# Reshaping a minibinder against a YciI family protein

The starting design is an 86-residue minibinder whose second strand pairs with a strand of its target, a YciI family protein from Microbacterium.

Target sequence: MDFLITAHDADDAIERRREHRPAHLENVRRVARGGHVRSAGAILDAEGQMVGSTLHVTFPSRRDLQAWLDSDPYTVGQVWQTVSVQEIRLANLSDPAPQ

Starting binder: GNYSNTIEVEGDFEVEEVLELVKEKFPDLSEELIKRIKEALKEVKEEAKKNKGVLRSVRLGNEKVLIGLYYDEKSKKPVLKVRRLN

Modelled complex:
């Protein structure tokens, strides 16, 4: 199942994000090595400051995704104030076969 | 995993019923944190109508609580988790 994750940092989380970022990146890399991550990145404000996260991930179930989110260093370290999860369907962008 | 520090509720819930479970399981939580948990429970209940899941971080000093609400496809029910962090 494909999910879009949108997370927004707490207003006071700048230093907590810096502190937890190495562990968070390793946690994302771990599931990326398992084939679970299609894309991941920071959401930037107008000044280029990191103020959130967006991830496009694949997991067998919503319950499996929740277990991973619950253990993420940005969850446990309360870097993320809010996290929203939407299920998505990928478009097929391959060209049609010639007739 | 963290079941000793987590309240899990399957199915529809009333905010006040969940708050009674929170007070019973975590009797040392401050009244102000309980008020913030109540507001977050209302927010996640409304947001879950639009999303496949939401999570809210609730904190006051050293007190840290996570509130998550998602739909479990296997049980076909919403699942609420209220987790106290150490």
């Amino acid at each position: 199942m494909d999910f879009l994750i949108t997370a927004h940092d707490a207003d006071d989380a700048i230093e907590r994000r810096r502190e937890h970022r190495p562990a968070h990146l390793e946690n994302v890399r771990r599931v990326a090595r398992g084939g679970h991550v299609r894309s991941a990145g920071a959401i930037l404000d107008a000044e280029g400051q990191m103020v959130g996260s967006t991830l496009h991930v694949t997991f067998p179930s919503r319950r499996d995704l929740q277990a991973w989110l619950d253990s993420d260093p940005y969850t446990v370290g309360q870097v993320w104030q809010t996290v929203s999860v939407q299920e998505i369907r990928l478009a097929n962008l391959s060209d049609p076969a010639p007739q | 995993g963290n079941y000793s520090n987590t309240i899990e509720v399957e199915g529809d819930f009333e905010v006040e019923e969940v708050l009674e479970l929170v007070k019973e399981k975590f009797p040392d939580l401050s009244e102000e944190l309980i008020k913030r948990i109540k507001e977050a429970l209302k927010e996640v209940k409304e947001e879950a109508k639009k999303n496949k899941g939401v999570l809210r971080s609730v904190r006051l000093g050293n007190e840290k609580v996570l509130i998550g609400l998602y739909y479990d496809e296997k049980s076909k029910k919403p699942v609420l988790k209220v987790r106290r962090l150490n």

Binder residues 52, 53, 55 and 57 form backbone hydrogen bonds with target Val85, Val83 and Gln81. Nearby, binder Glu8, Glu10 and Asp72 make salt bridges with target Arg63, and binder Arg59 makes one with target Asp12.

Every structure and change in binding here is predicted, not measured. All mutations are in the binder. Each mutant is built on and compared with the reference, the best design so far, and only an improvement replaces it.

## Gly53→Trp

Problem: Does Gly53→Trp cost us anything in binding?

Solution: Yes, predicted binding falls. Tryptophan keeps this strand position's backbone bond to target Val85 and adds packing against target Gln66, Leu69 and Val85. However, binder Lys52 loses its hydrogen bonds to target Arg62 and Val85, suggesting that the bulky ring displaces its neighbour.

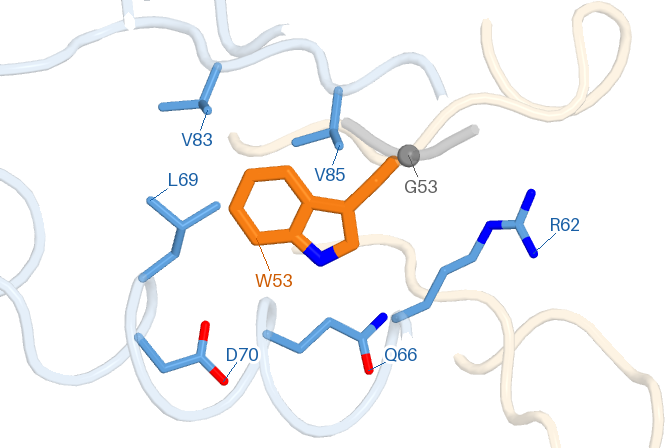
Gly53→Trp near target Gln66, Leu69 and Val85, with the old side chain gray, the new one orange and target residues blue. Each close-up shows one of several predicted models, with close polar atoms joined by dashes; a bond that most other predictions lack is treated as absent in the text.

## Glu10→Lys + Lys52→Pro + Asp72→Leu

Problem: Would these mutations strengthen the binder's grip?

Solution: No, the modelled grip weakens. Replacing the acids on the first and third strands removes their salt bridges to target Arg63, though Leu72 packs against target Arg62 and Gln66. Loop residue Pro52, lacking an amide hydrogen, loses the backbone bond to target Val85. Any of these losses could matter.

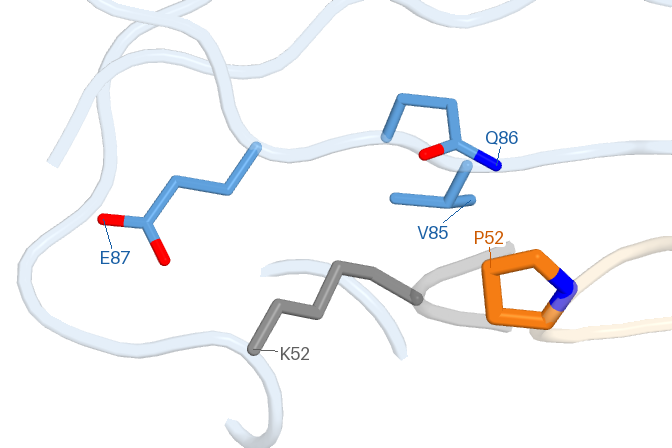
Lys52→Pro beside target Val85, Gln86 and Glu87.

## Leu55→Phe

Problem: Does the Leu55→Phe mutant enhance binding?

Solution: No, predicted binding is about the same. Like leucine, phenylalanine packs against target Thr75 and Val83 and preserves the strand pairing. The site apparently accommodates a larger hydrophobic group without rewarding it.

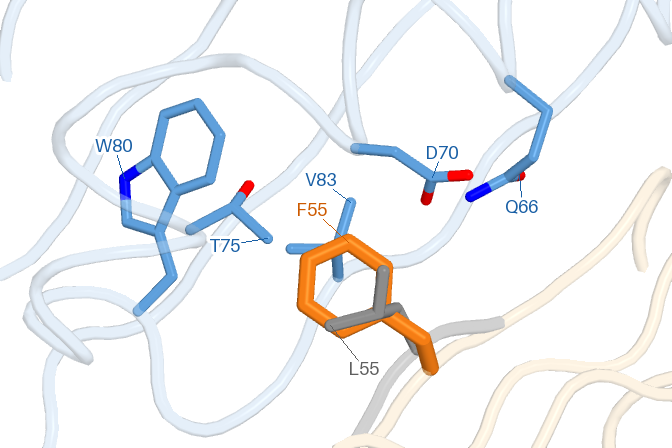
Leu55→Phe near target Thr75, Trp80 and Val83.

## Arg59→Thr + Val65→Ile + Leu85→Ile

Problem: Would this mutant bind less well than the reference?

Solution: Yes, it is expected to bind less well. On the second strand, Thr59 cannot replace arginine's salt bridge to target Asp12. Loop residue Ile85 only grazes target Val76 and Gln78, where leucine packed, and position 65 remains marginal. Lost charge pairing and looser packing may both contribute.

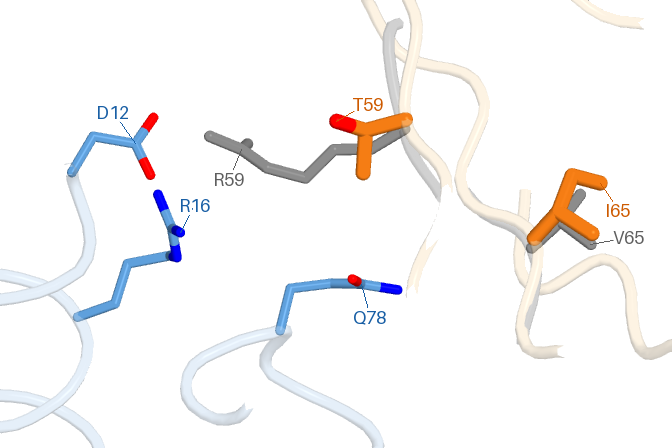
Arg59→Thr + Val65→Ile near target Asp12, Arg16 and Gln78.

## Gly53→Ala + Val54→Lys + Leu55→Val

Problem: Are these mutations likely to make the binder stickier?

Solution: No, likely far less sticky, with no reliable pose. All lie in the pairing strand. Valine may fill the space by target Thr75 and Val83 poorly, and lysine puts a charge at a hydrophobic position, but their effects cannot be separated.

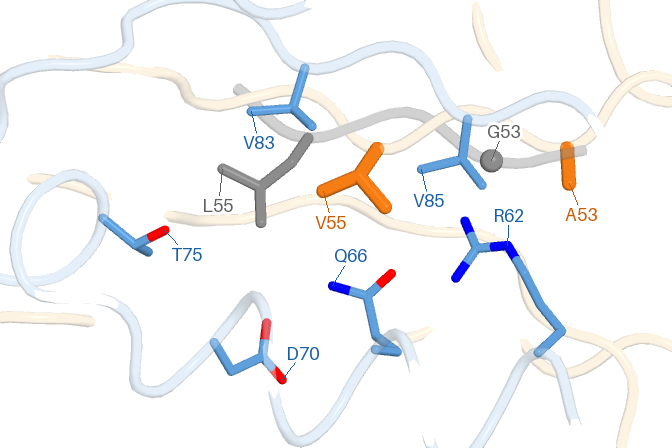
Gly53→Ala + Leu55→Val near target Thr75, Val83 and Val85.

## Leu55→Tyr + Asp72→Glu + Leu85→Val

Problem: Do these mutations cost us any binding?

Solution: Yes, the predicted loss is large, and the binder's placement is uncertain. Tyrosine brings a hydroxyl toward target Val83, glutamate lengthens the acid that paired with target Arg63, and valine shortens the side chain beside target Val76. Any could upset the fit.

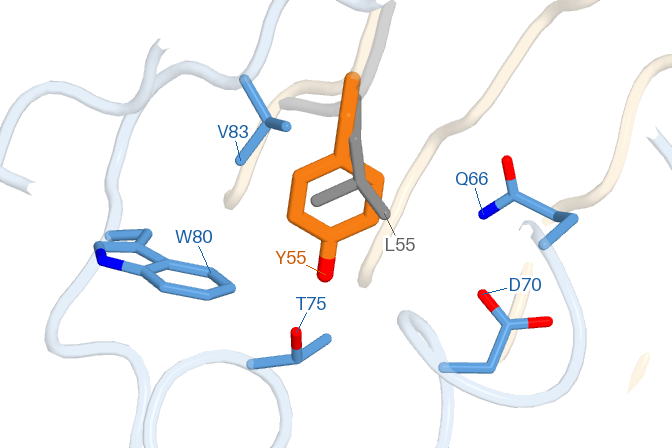
Leu55→Tyr near target Thr75, Trp80 and Val83.

## Glu10→Asp + Lys64→Arg + Leu85→Gln

Problem: Would this combination tighten the grip?

Solution: No, the computed grip is far weaker, with no trustworthy pose. Aspartate has less reach toward target Arg63, arginine enlarges a third-strand contact with target Gln78, and glutamine is a polar substitute against hydrophobic target Val76. Even keeping the charges does not protect this mutant.

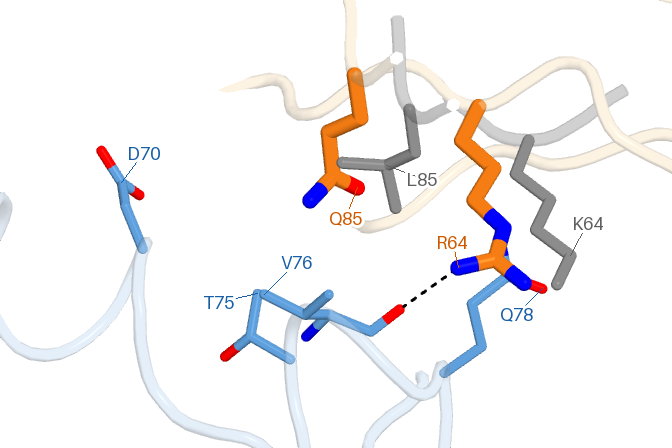
Lys64→Arg + Leu85→Gln near target Thr75, Val76 and Gln78.

## Val54→Ile + Arg59→Gln

Problem: Does this mutant enhance binding?

Solution: No, it reduces predicted binding. Ile54 packs against target Ser84, which valine only brushed. Gln59 still rests on target Gln78 but loses the salt bridge to target Asp12. As with threonine, that loss may outweigh relief from the nearby positive charge of target Arg16.

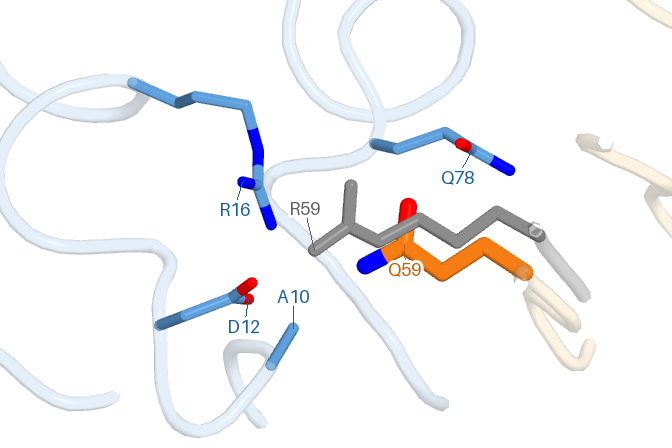
Arg59→Gln near target Asp12, Arg16 and Gln78.

## Gly53→Lys + Leu55→Glu + Glu73→Ser

Problem: Would this mutant bind less well than the reference?

Solution: Yes, far less well in the prediction, which finds no convincing pose. Charges now face hydrophobic target Val83 and Val85, where burial would probably be costly. Serine also shortens a loop side chain that packed against target Met1 and Arg62.

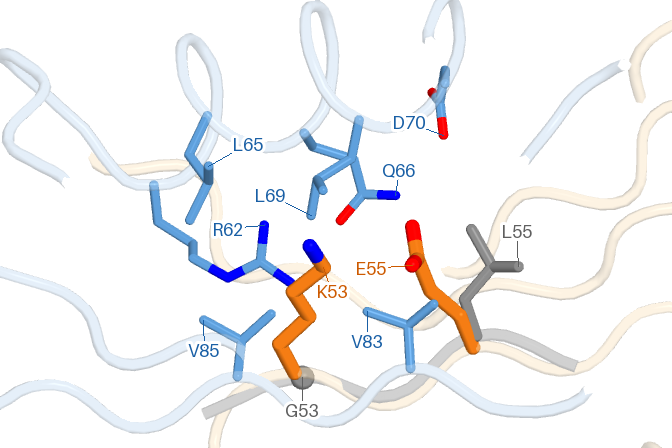
Gly53→Lys + Leu55→Glu laid onto the reference pose, near target Leu69, Val83 and Val85.

## Glu73→Phe

Problem: Is Glu73→Phe likely to make the binder stickier?

Solution: No, likely much less sticky, and no dependable pose emerges. Glutamate packed against target Met1 and Arg62 and hydrogen-bonded to the latter's backbone. Phenylalanine's side chain cannot make that bond and may be too bulky here.

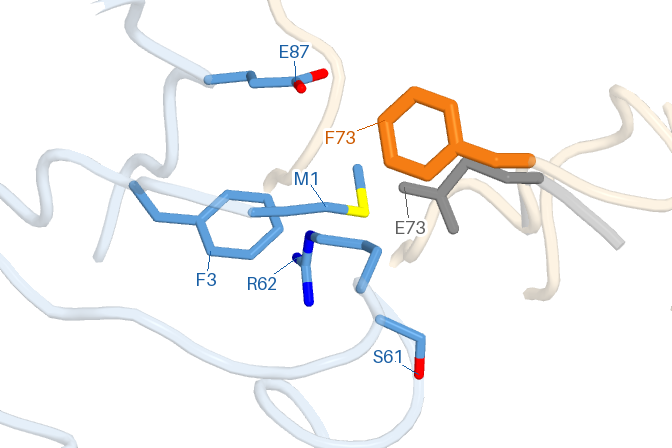
Glu73→Phe laid onto the reference pose, near target Met1, Ser61 and Arg62.

## Arg59→Glu + Lys64→Met + Tyr70→Phe

Problem: Do these mutations carry a cost in binding?

Solution: Yes, a large predicted one, with the pose unresolved. Glu59 would repel target Asp12, Met64 removes a charge beside target Gln78, and Phe70 drops the hydroxyl from a third-strand residue that hydrogen-bonded to target Arg63. The charge reversal is a plausible but unproven cause.

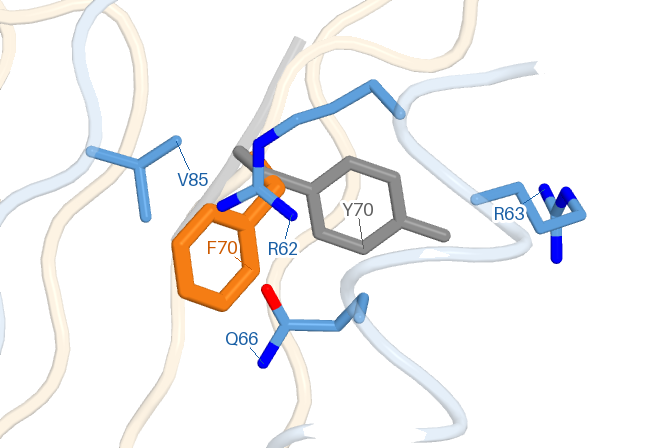
Tyr70→Phe laid onto the reference pose, near target Arg62, Arg63 and Gln66.

## Tyr71→Phe

Problem: Would Tyr71→Phe strengthen the grip?

Solution: Yes, it strengthens modelled binding and becomes the reference. Either ring at this third-strand position only skims target Arg62, so the contacts do not explain the gain. Removing the hydroxyl might suit the binder's own packing.

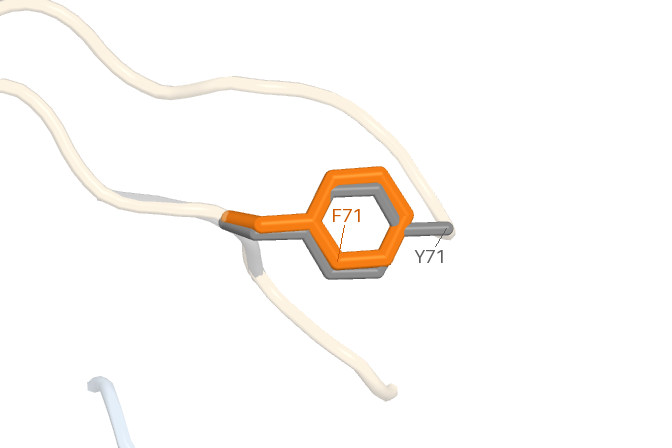
Tyr71→Phe, with no target residue close enough to be drawn.

## Gly53→Leu + Leu55→Ile

Problem: Does this mutant enhance binding?

Solution: Yes, predicted binding improves, and both mutations join the reference. Leu53 adds packing against target Arg62, Leu65, Gln66 and Val85. Ile55 trades target Thr75 for Leu69 while keeping Val83. Both retain their backbone bonds, and binder Glu47 gains a hydrogen bond to target Ser84.

Together they appear to fill the space between the target's helix and strand, with leucine perhaps fitting where tryptophan was too large. The gain comes even though binder Glu8 and Glu10 lose their salt bridges to target Arg63.

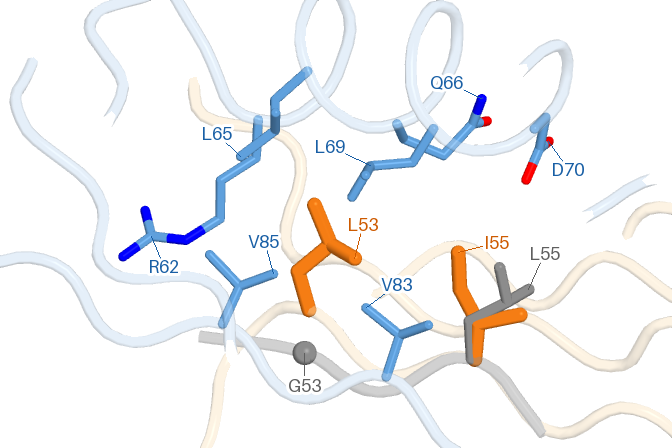
Gly53→Leu + Leu55→Ile near target Leu65, Leu69, Val83 and Val85.

## Ile37→Val + Asn51→Val + Tyr70→Phe

Problem: Would this mutant bind less well than the reference?

Solution: No, it is expected to bind about as well, so the reference stays. Helix position 37 has no lasting target contact. Loop residue Val51 gains packing on target Gln86, and Phe70 keeps tyrosine's packing on target Arg62, Arg63 and Gln66. Binder Lys81 loses its salt bridge to target Asp70, possibly offsetting any benefit.

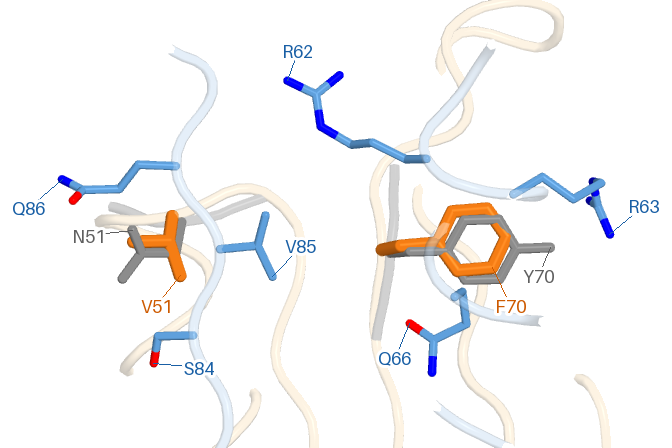
Asn51→Val + Tyr70→Phe near target Arg62, Arg63, Gln66 and Gln86.

## Asn51→Phe

Problem: Is Asn51→Phe likely to make the binder stickier?

Solution: No, likely less sticky. The ring packs against target Ser84 and Gln86, which asparagine scarcely reached. But binder Glu47 loses its bond to target Ser84, Leu53 leaves target Arg62, and Ile55 leaves target Leu69. Bulk in this loop seems to disturb more valuable contacts.

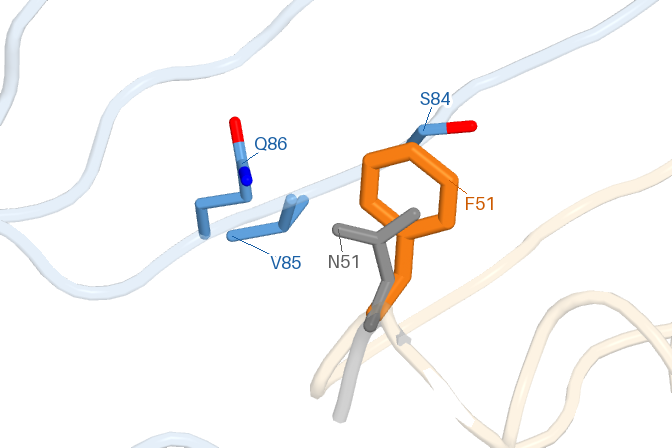
Asn51→Phe beside target Ser84, Val85 and Gln86.

## Asn51→Val + Leu66→Val + Tyr70→Phe

Problem: Do these mutations cost us anything in binding?

Solution: No, predicted binding increases, and all three are carried forward. Val51 makes only light contact, third-strand Val66 still packs on target Thr75, and Phe70 keeps its partners. Binder Glu8 regains target Arg63 and Ser57 bonds to the backbone of target Trp80, although Lys81 loses target Asp70.

The earlier, neutral mutant had Ile37→Val in place of Leu66→Val. That hints that the smaller residue at 66 helps the sheet settle, without isolating its effect.

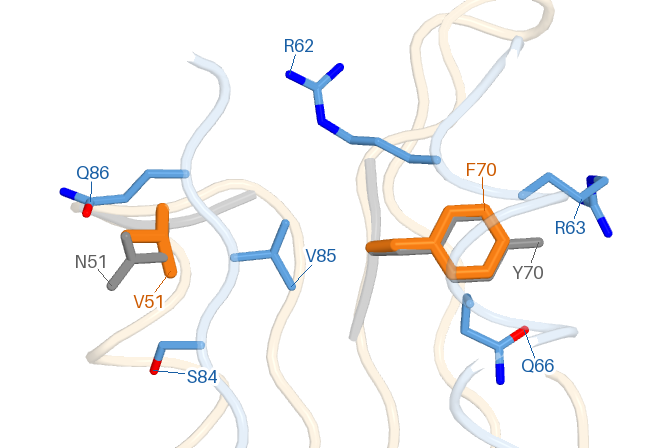
Asn51→Val + Tyr70→Phe near target Arg62, Arg63, Val85 and Gln86.

## Lys38→Arg + Val54→Ala

Problem: Would this pair strengthen the grip?

Solution: No, the modelled grip weakens sharply, leaving no reliable pose. Helix residue Lys38 had no stable target contact, and Val54 only brushed target Val83 and Ser84. Those contacts do little to explain the loss.

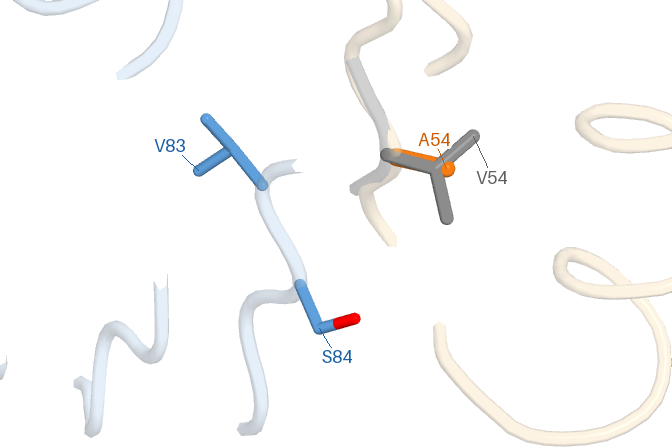
Val54→Ala near target Val83 and Ser84.

## Val54→Ala

Problem: Does Val54→Ala alone enhance binding?

Solution: No, it greatly reduces predicted binding, so it could account for the preceding result. Alanine still grazes target Val83, but binder Ser57 and Lys81 lose hydrogen bonds to target Gln78 and Gln66, respectively. Valine favors strand structure more than alanine does and may hold the pairing strand in shape.

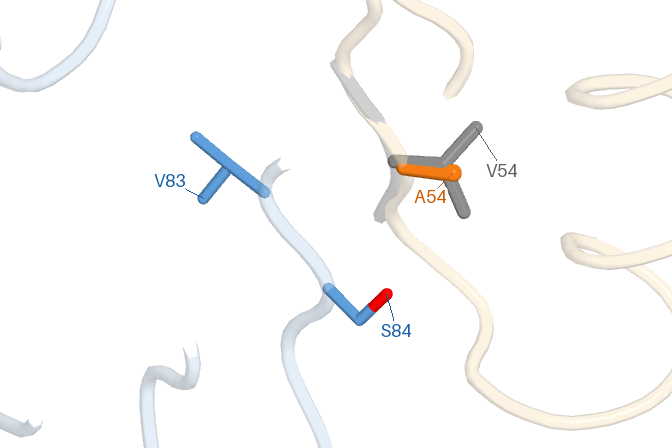
Val54→Ala beside target Val83 and Ser84.

## Ser4→Pro + Val9→Ile + Val54→Ala

Problem: Would this mutant bind less well than the reference?

Solution: Yes, it is predicted to bind far less well, with no credible pose. Neither loop residue Ser4 nor first-strand Val9 had a steady target contact. Ala54 is the likely cause, and the other mutations do not rescue it.

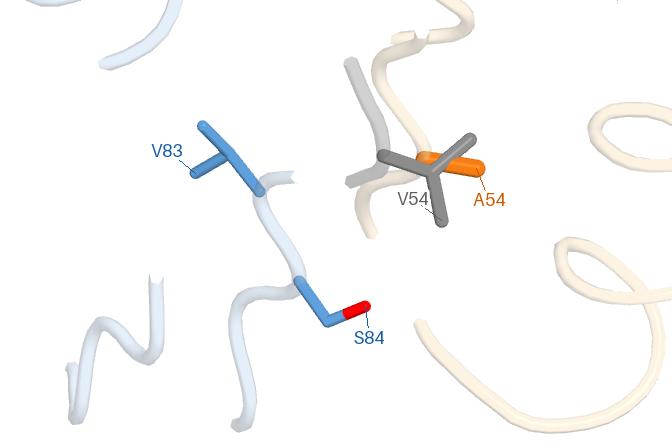
Val54→Ala laid onto the reference pose, near target Val83 and Ser84.

## The final design and what the target favors

The best design carries Asn51→Val + Gly53→Leu + Leu55→Ile + Leu66→Val + Tyr70→Phe + Tyr71→Phe. Its predicted binding is far better than the starting design's, and its interface is modelled with confidence.

Final binder: GNYSNTIEVEGDFEVEEVLELVKEKFPDLSEELIKRIKEALKEVKEEAKKVKLVIRSVRLGNEKVVIGLFFDEKSKKPVLKVRRLN

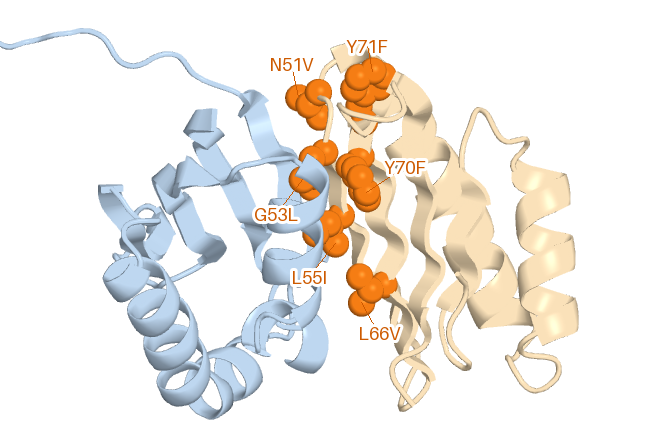
The final complex, with the target pale blue, the binder pale orange and the side chains that differ from the start as orange spheres.

The predictions favor a binder strand paired through positions 53, 55 and 57 with target Val85, Val83 and Gln81. Medium-sized hydrophobic side chains, Leu53 and Ile55 together, suit the patch around target Leu65, Leu69, Val83 and Val85. Binder Val54 is worth keeping despite its slight contact.

Around that strand, the favored binder has Val66 against target Thr75, an aromatic ring at 70 against target Arg62, Arg63 and Gln66, Phe71 next to it, and Leu85 against target Val76. It also matches charges: Glu73 with target Arg62, Glu8 and Asp72 with target Arg63, Arg59 with target Asp12, and Arg83 with target Asp70. Of these charged residues, only Glu73 is tested alone.

The predictions argue against large rings at binder positions 51, 53 and 73, and against alanine at 54. With less certainty, because the mutations come in groups, they also disfavor charges at 53 and 55 and replacing Arg59 or Leu85.